Substitutions in a nanobody designed against a Chryseobacterium protein

The target is the antirepressor protein C-terminal domain-containing protein from Chryseobacterium.

Target sequence: MDNKKQKNFFLVNEEDCINYVYTIKQAAEKIDPRNLDDMTLYHFMRVKGMIYKNGFPHKELMKEGYLISKKNNPGDYTTLITPKGLRYVKDIWCKSPDNWLEG

Starting nanobody, numbered sequentially along the chain: QVQLVESGGGLAKPGGSLRLSCVATGTITDFPFGGWYRQAPGKDRELVAEITYNGFTDYADSVKGRFTISRDDAKNAVYLQMSDLKSEDTAVYYCNIDDMYADGDDADIYNYWGQGTRVTVSS

Predicted starting complex, target first:
């Protein structure tokens, strides 16, 4: 494990799994690769109040351990999804109606 | 207007310790990131350590195991405990605090910087 990339890896809560963080693109691929790409998941997460318009995570999502904001440089941030967050987002995605964009 | 007040720098001997403090004056709404950067003469400013509001930390390889970053949200403060100081740690150290302001679906992140505090490590 590279020391400079410690923030990108988590031990999974399950006993044998290696923790991993996901970009929005990677999360979309894991949740529903046929119907989700990075832009669609981004918009879904905005509509569901998980991220702001600029992609920054809502505070509660960070406090619950669902999302992480990684600061690459001043003014340059990346939203990452934890394994717990992936399950949370997937559950909401699977329960959402096809017209979720309208509300 | 937000200002960052840095303290704790100065002269240290090799193997010694210093604790840098950075406290924001004025109103901070949220505090998603805090960090310490340093700049040695003739070099670019580099990240030394950063800490997120949820406690994740990242360190430059050259300070890992010797420096510890922490934060105090009640005081809007960021601290850097420096131990086992070396001559290559000599630099001006700059505090960075990012504040996030949200209005509905929009969020703005403001990057605040201190004026710098000098750390000199020499025998």
């Amino acid at each position: 494990m590279d020391n400079k990339k410690q923030k990108n890896f988590f031990l999974v809560n399950e006993e044998d799994c290696i923790n991993y963080v996901y970009t929005i693109k990677q999360a979309a691929e894991k949740i529903d690769p046929r119907n989700l790409d990075d832009m669609t998941l981004y918009h879904f997460m905005r509509v569901k109040g998980m991220i702001y318009k600029n992609g920054f995570p809502h505070k509660e999502l960070m406090k619950e351990g669902y999302l992480i904001s990684k600061k690459n440089n001043p003014g340059d941030y990346t939203t990452l999804i934890t394994p717990k967050g992936l399950r949370y987002v997937k559950d909401i995605w699977c329960k959402s109606p096809d017209n979720w964009l309208e509300g | 207007q937000v200002q960052l007040v840095e303290s704790g720098g100065g002269l240290a001997k090799p193997g010694g310790s210093l604790r840098l403090s950075c406290v924001a004056t004025g109103t901070i709404t949220d505090f998603p990131f805090g960090g310490w950067y340093r700049q040695a003469p003739g070099k670019d400013r580099e990240l030394v350590a950063e800490i997120t509001y949820n406690g994740f930390t990242d360190y430059a390889d050259s300070v890992k195991g010797r420096f510890t970053i922490s934060r105090d949200d009640a005081k809007n403060a960021v601290y850097l405990q420096m131990s086992d100081l070396k001559s290559e740690d000599t630099a001006v150290y700059y505090c960075n605090i990012d504040d996030m302001y949200a209005d509905g679906d929009d969020a703005d992140i403001y990057n605040y910087w201190g004026q710098g505090t000098r750390v000199t490590v020499s025998s």

All structures and binding outcomes described here are computed predictions, and none has been measured.

1. With N96D and A107G, both in CDR3, the candidate underperforms the starting design in silico. In the starting design, which remains the incumbent, binder N96 hydrogen-bonds to target K71, while A107 rests on target Y52 and forms a backbone hydrogen bond with target N54. The candidate cannot be placed reliably on the target, and neither substitution can be blamed individually.

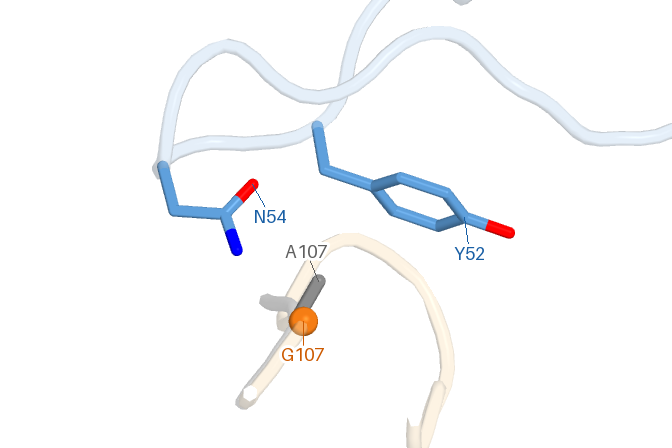
A107G with target Y52 and N54, showing the old side chain in gray, the new residue in orange and target residues in blue. Here and below, any dashes link polar atoms that lie close in one sampled model; the text counts only contacts that most of the models share.

2. D106N leaves predicted binding unchanged and is not kept. This CDR3 residue only grazes target Y52 and K53 as either aspartate or asparagine, which suggests that its charge contributes little in this pose.

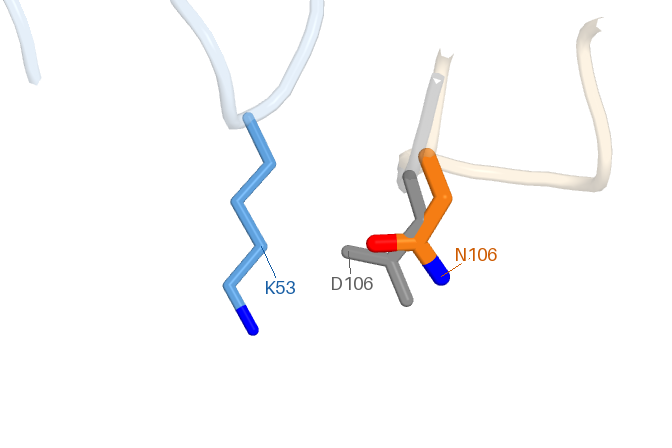
D106N beside target K53.

3. Pairing T57I in CDR2 with I109V in CDR3 gives no change in predicted affinity, so the incumbent stays. Binder position 57 has no lasting contact before or after. Valine at 109 still lies against target F56 and Y77, so the shorter hydrophobic side chain appears sufficient. The binder's own F56 gains contact with target F9.

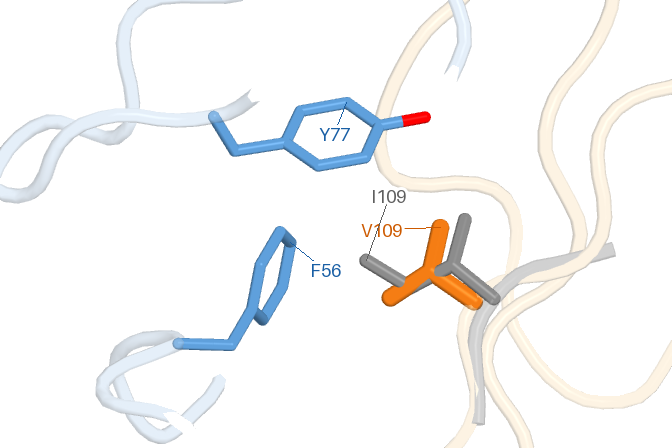
I109V with target F56 and Y77.

4. The CDR3 substitutions D106Q, A107T and N111R make predicted affinity fall sharply. In the incumbent, D106 is peripheral, A107 meets target Y52 and N54, and N111 hydrogen-bonds to target Y77. No dependable complex emerges for the candidate. A long, positive arginine may sit poorly near target K71, but its effect is not isolated.

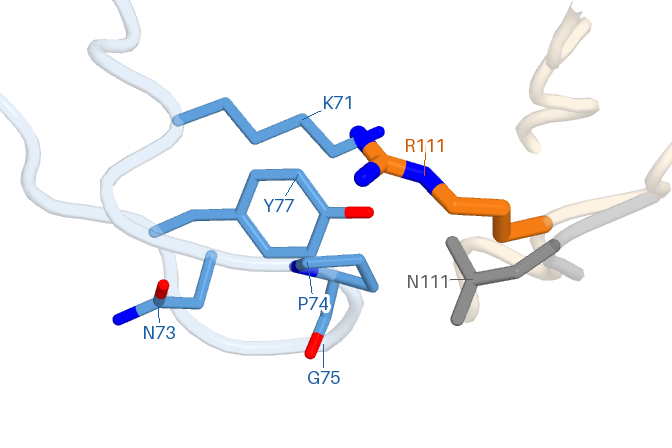
N111R, with the candidate laid onto the incumbent's pose, among target K71, N73, P74, G75 and Y77.

5. The Y53H candidate performs on a par with the incumbent in silico and is not adopted. The CDR2 tyrosine hydrogen-bonds to the backbone of target K59 and K63 and leans on M62 and K63, all helical residues. Histidine lies against K59 and M62 without those bonds, suggesting that they are dispensable here.

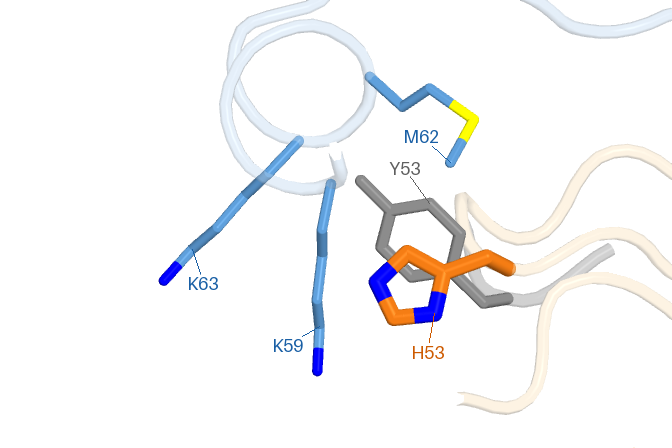
Y53H with target K59, M62 and K63.

6. When Y53L in CDR2 is combined with G104P in CDR3, predicted binding is reduced. Binder Y53 engages the target helix in the incumbent and G104 skims target Y52, but the candidate's placement is too uncertain to assign contacts. Leucine may fit the helix less well than a ring, or proline may constrain the loop unfavorably.

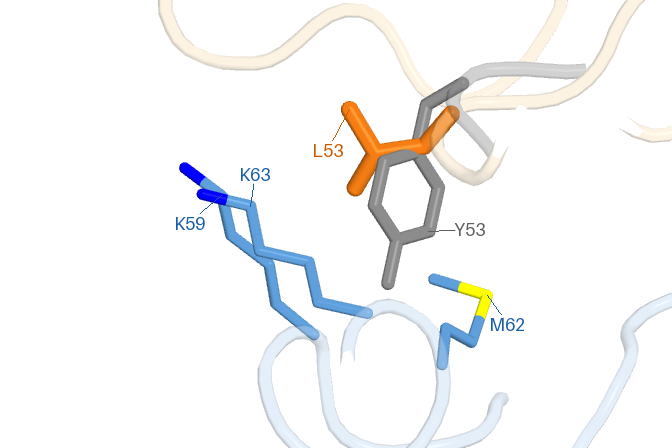
Y53L beside target K59, M62 and K63.

7. Predicted affinity holds steady with G104A, and the incumbent is retained. Alanine brushes target Y52, as glycine does, and also comes near target H58. This edge of CDR3 seems to have room for a methyl group without rewarding it.

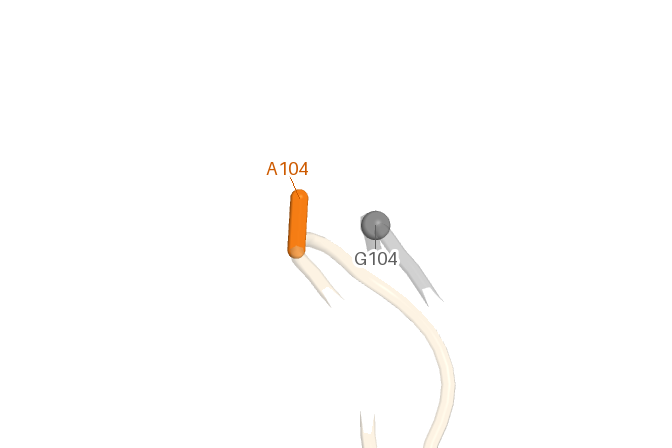
G104A, with no target residue close enough to be drawn.

8. A candidate carrying D30E in CDR1 with E50R and T52S in CDR2 is predicted to bind far more weakly. In the incumbent, D30 forms a salt bridge with target K59, while E50 and T52 lie at the fringes of target K71 and S69, respectively. The candidate has no trustworthy bound arrangement. Placing positive charge near target lysines is a plausible cause, though the other substitutions may contribute.

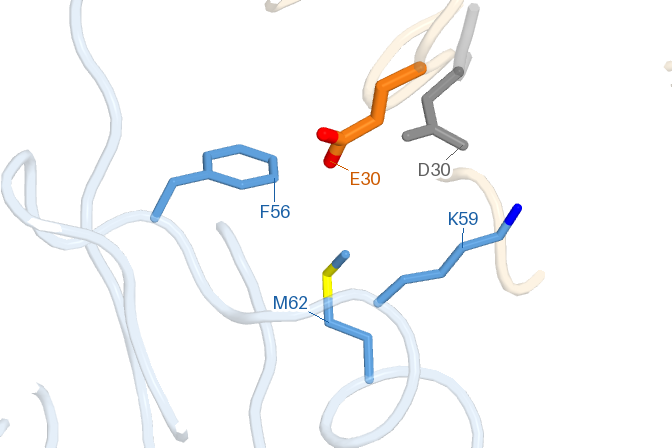
D30E, with the candidate laid onto the incumbent's pose, near target F56, K59 and M62.

9. F33Y, in CDR1, leaves predicted binding about the same and is set aside. Phenylalanine contacts target F56, S69, K70, K71 and Y77, whereas tyrosine keeps only K71 and Y77. Binder D98 gains packing against target Y77 as N111 loses its hydrogen bond there. These shifts may offset one another.

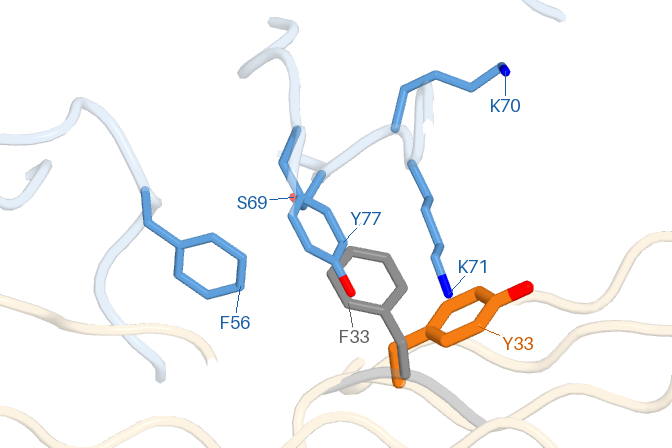
F33Y among target F56, S69, K70, K71 and Y77.

10. With the CDR2 substitutions T52N and T57I, predicted affinity rises, and the candidate becomes the incumbent. Their own contacts do not explain this: position 52 still only grazes target S69, and 57 has no persistent partner. Elsewhere, binder E50 gains a salt bridge with target K71 and binder N54 meets target M62, while N111 loses its bond to target Y77. CDR2 may be seated better, but neither substitution is tested alone.

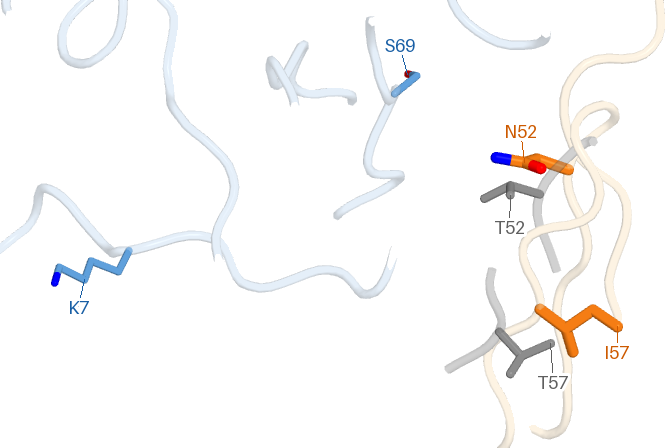
T52N and T57I with target K7 and S69.

11. The F33I candidate outperforms the incumbent in silico and replaces it. Isoleucine touches the same target residues as phenylalanine: F56, S69, K71 and Y77. Binder P32, N54 and F56 gain contact with target M62, K63 and T82, respectively. Binder E50 loses its salt bridge to target K71, Y53 its contact with K59, and N54 its bond to the M62 backbone. The smaller, branched side chain may let the neighboring loops settle more favorably.

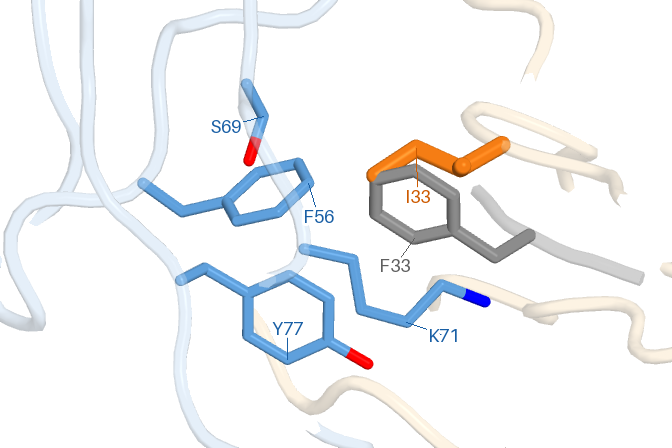
F33I among target F56, S69, K71 and Y77.

12. Adding G55I and F56I in CDR2 and D108E in CDR3 improves predicted binding, and all are carried forward. Binder I55 reaches target L11, where glycine has no stable contact. Position 56 trades packing against target I18, G65, I68 and T82 for contact with V12 and a main-chain hydrogen bond with F10. Position 108 stays unengaged. Binder N52, Y53 and I57 gain contact with target M62, K59 and I68, respectively, while binder I33, N54 and M100 release target K71, K63 and F56. The isoleucines plausibly suit the target's hydrophobic N-terminal loop, although individual contributions are unresolved.

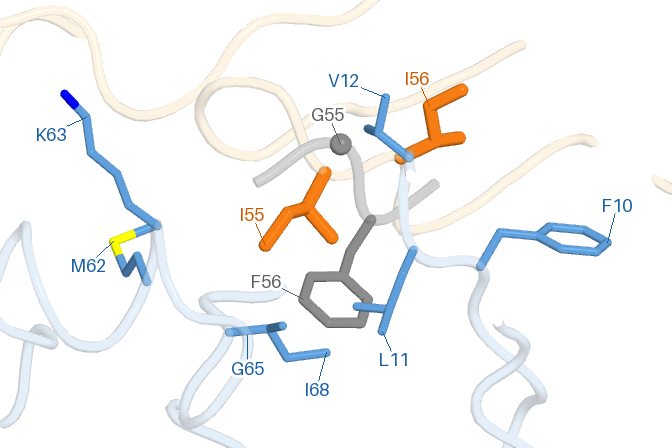
F56I and G55I with target F10, L11, V12, M62, K63, G65 and I68.

13. E50R alone makes predicted affinity fall. In the incumbent, this CDR2 glutamate forms a salt bridge with target K70 and bonds to the K71 backbone. Arginine keeps the backbone bond but puts positive charge beside K70. Binder I57 and D58 also lose their interactions with K70, and I56 its bond to target F10. Charge repulsion is the likely cause.

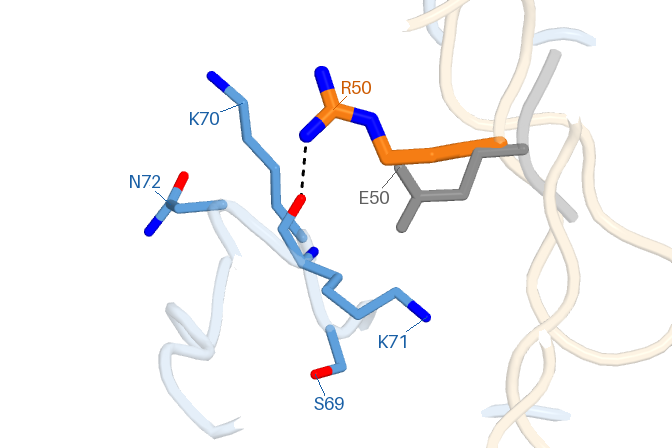
E50R with target S69, K70, K71 and N72.

14. Combining I57F in CDR2 with D106T and N111V in CDR3 greatly reduces predicted binding. Position 57 leaves target F9, I68 and K70 for L11 and N13, bonding to the L11 backbone. Binder I56 and D58 gain packing against target F10, but I56 loses its backbone bond there, and E50 lets go of target K70 and K71. T106 lacks the aspartate's salt bridge to target K53, and V111 gives up target P74. Either a shifted CDR2 or the CDR3 losses could be responsible.

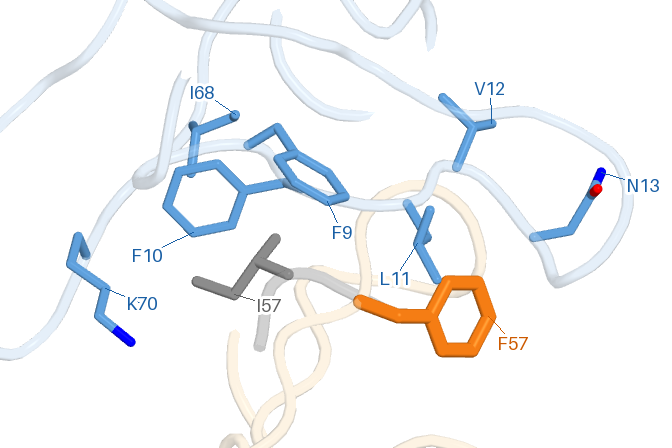
I57F with target F9 through N13, I68 and K70.

15. The candidate with I33M, Y53N and N96S, one in each CDR, underperforms in silico by a wide margin. Methionine retains target F56 and Y77 and adds S69 and K71, while serine preserves the hydrogen bond to K71. Binder M100 gains target F56 and K59. The clearest loss is at 53, where tyrosine's packing along target K59, M62 and K63 dwindles to glancing contact. That may matter, but it is not isolated.

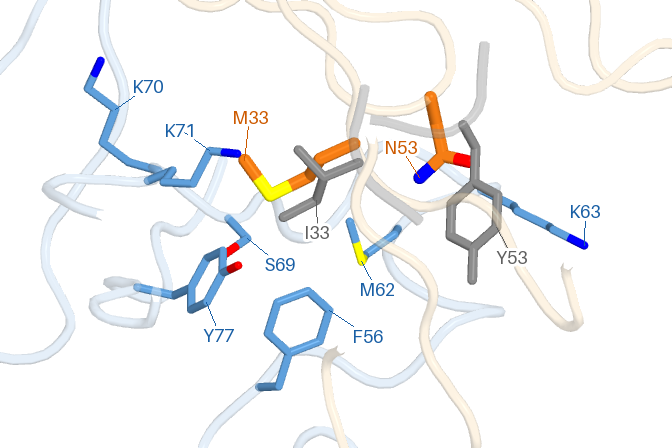
I33M and Y53N with target F56, M62, K63, S69, K70, K71 and Y77.

16. With I33M in CDR1 and D105W in CDR3, the nanobody is predicted to bind more weakly. Methionine adds contact with target S69, and binder M100 again reaches target F56 and K59. Tryptophan lies on target G49 and keeps the main-chain pairing with K53, but loses aspartate's other K53 contacts and its salt bridge to R46. Binder D106 also loses its bridge to K53. Either substitution could account for the decline.

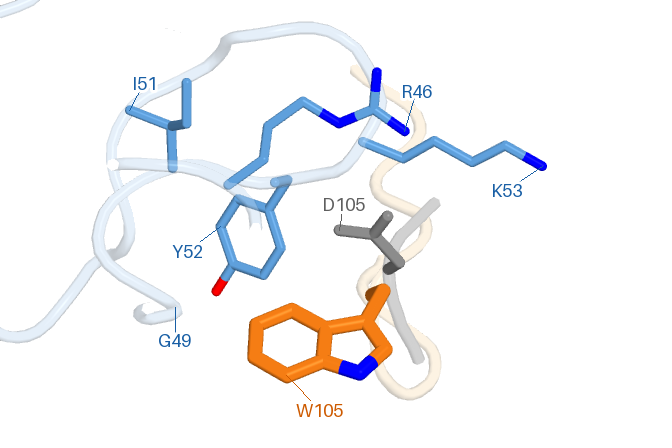
D105W with target R46, G49, I51, Y52 and K53.

17. After N52V, Y53H and I56F, all in CDR2, predicted affinity falls steeply. Valine lacks asparagine's hydrogen bond to the target S69 backbone and scarcely meets M62, while histidine loses K59. Phenylalanine spreads across target F9, L11, I18, G65, I68 and T82. Main-chain pairing with target F10 passes from binder position 56 to I57, which leaves I68 and K70, and binder I55 pairs with target V12. The loop seems to slip into a less favorable register despite its new contacts.

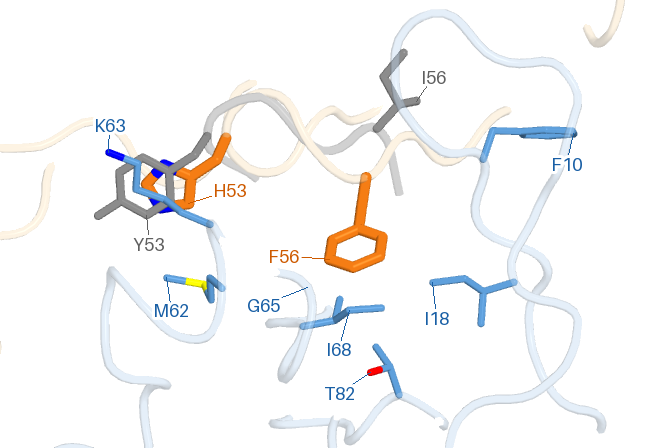
I56F and Y53H with target F10, I18, M62, K63, G65, I68 and T82.

18. D105F leaves predicted binding unchanged, and the incumbent stands. Phenylalanine gives up the salt bridge to target R46 but keeps packing and main-chain pairing with K53, while binder M100 gains target F56 and K59. The charge at this CDR3 position appears dispensable, or its loss is compensated.

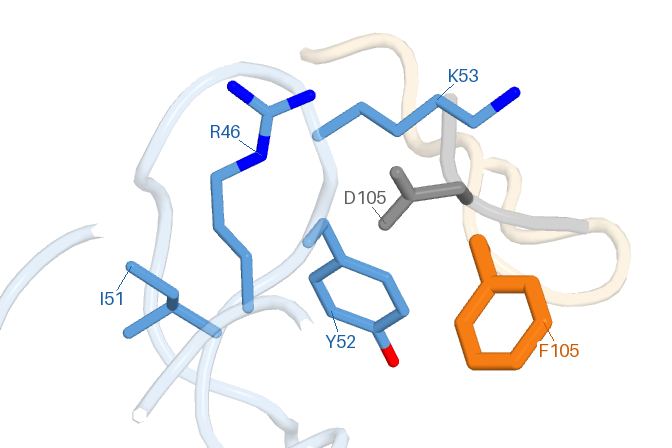
D105F with target R46, I51, Y52 and K53.

19. The A107H candidate matches the incumbent in silico and is not kept. Histidine retains alanine's contact with target Y52 and the backbone bond to target N54. Elsewhere in CDR3, A102 leaves target Y52, D105 loses its R46 bridge and K53 main-chain pairing, and M100 gains target F56. The contacts do not explain why these losses are tolerated.

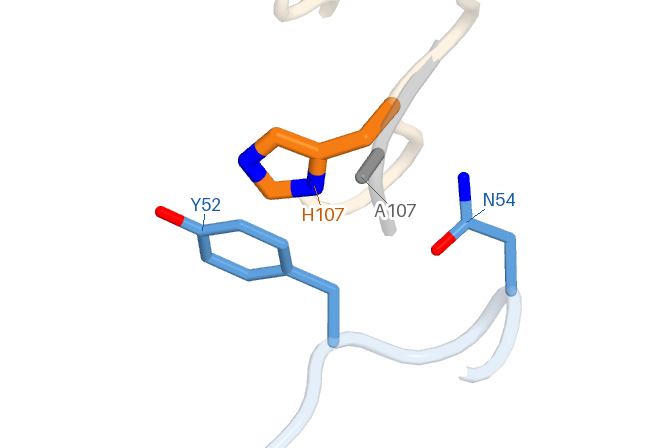
A107H with target Y52 and N54.

The best design overall is candidate 12, carrying F33I, T52N, G55I, F56I, T57I and D108E. It is predicted to bind far more tightly than the starting nanobody, with moderate confidence in the modelled interface.

Final sequence: QVQLVESGGGLAKPGGSLRLSCVATGTITDFPIGGWYRQAPGKDRELVAEINYNIIIDYADSVKGRFTISRDDAKNAVYLQMSDLKSEDTAVYYCNIDDMYADGDDAEIYNYWGQGTRVTVSS

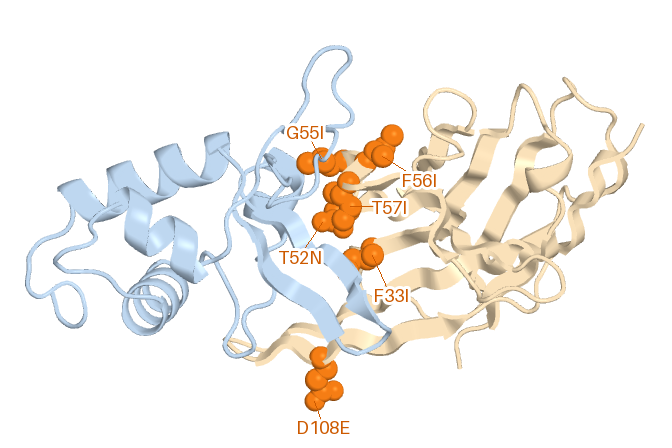
The final complex, with the target in pale blue, the binder in pale orange and side chains that differ from the start as orange spheres.

The predictions favor a binder that combines branched hydrophobic side chains with acidic partners for the target's lysines. At binder position 33, facing target F56 and Y77, isoleucine is preferred to phenylalanine, the only improvement traced to a single substitution. In CDR2, isoleucines at 55 to 57 cover the target's F9 to V12 loop and I68, asparagine at 52 bonds to the target S69 backbone, and an aromatic ring at 53 lies along the helix around target M62. Binder E50 and D58 pair with target K70, D58 also with K7, and binder N96 and D98 engage target K71.

The rest of CDR3 meets target R46, Y52, K53 and N54 through positions 102 and 105 to 107, and tolerates phenylalanine at 105 or histidine at 107. A hydrophobic residue at 109 covers target F56 and Y77, while N111 and framework W113 rest against target P74.

The clearest thing to avoid is arginine at binder position 50. Methionine at 33, leucine or asparagine at 53, and phenylalanine at 56 or 57 within the isoleucine-rich loop also look unfavorable, though that evidence comes only from combined substitutions. Broader packing does not by itself raise predicted affinity, particularly when CDR2 loses its hold on target K70.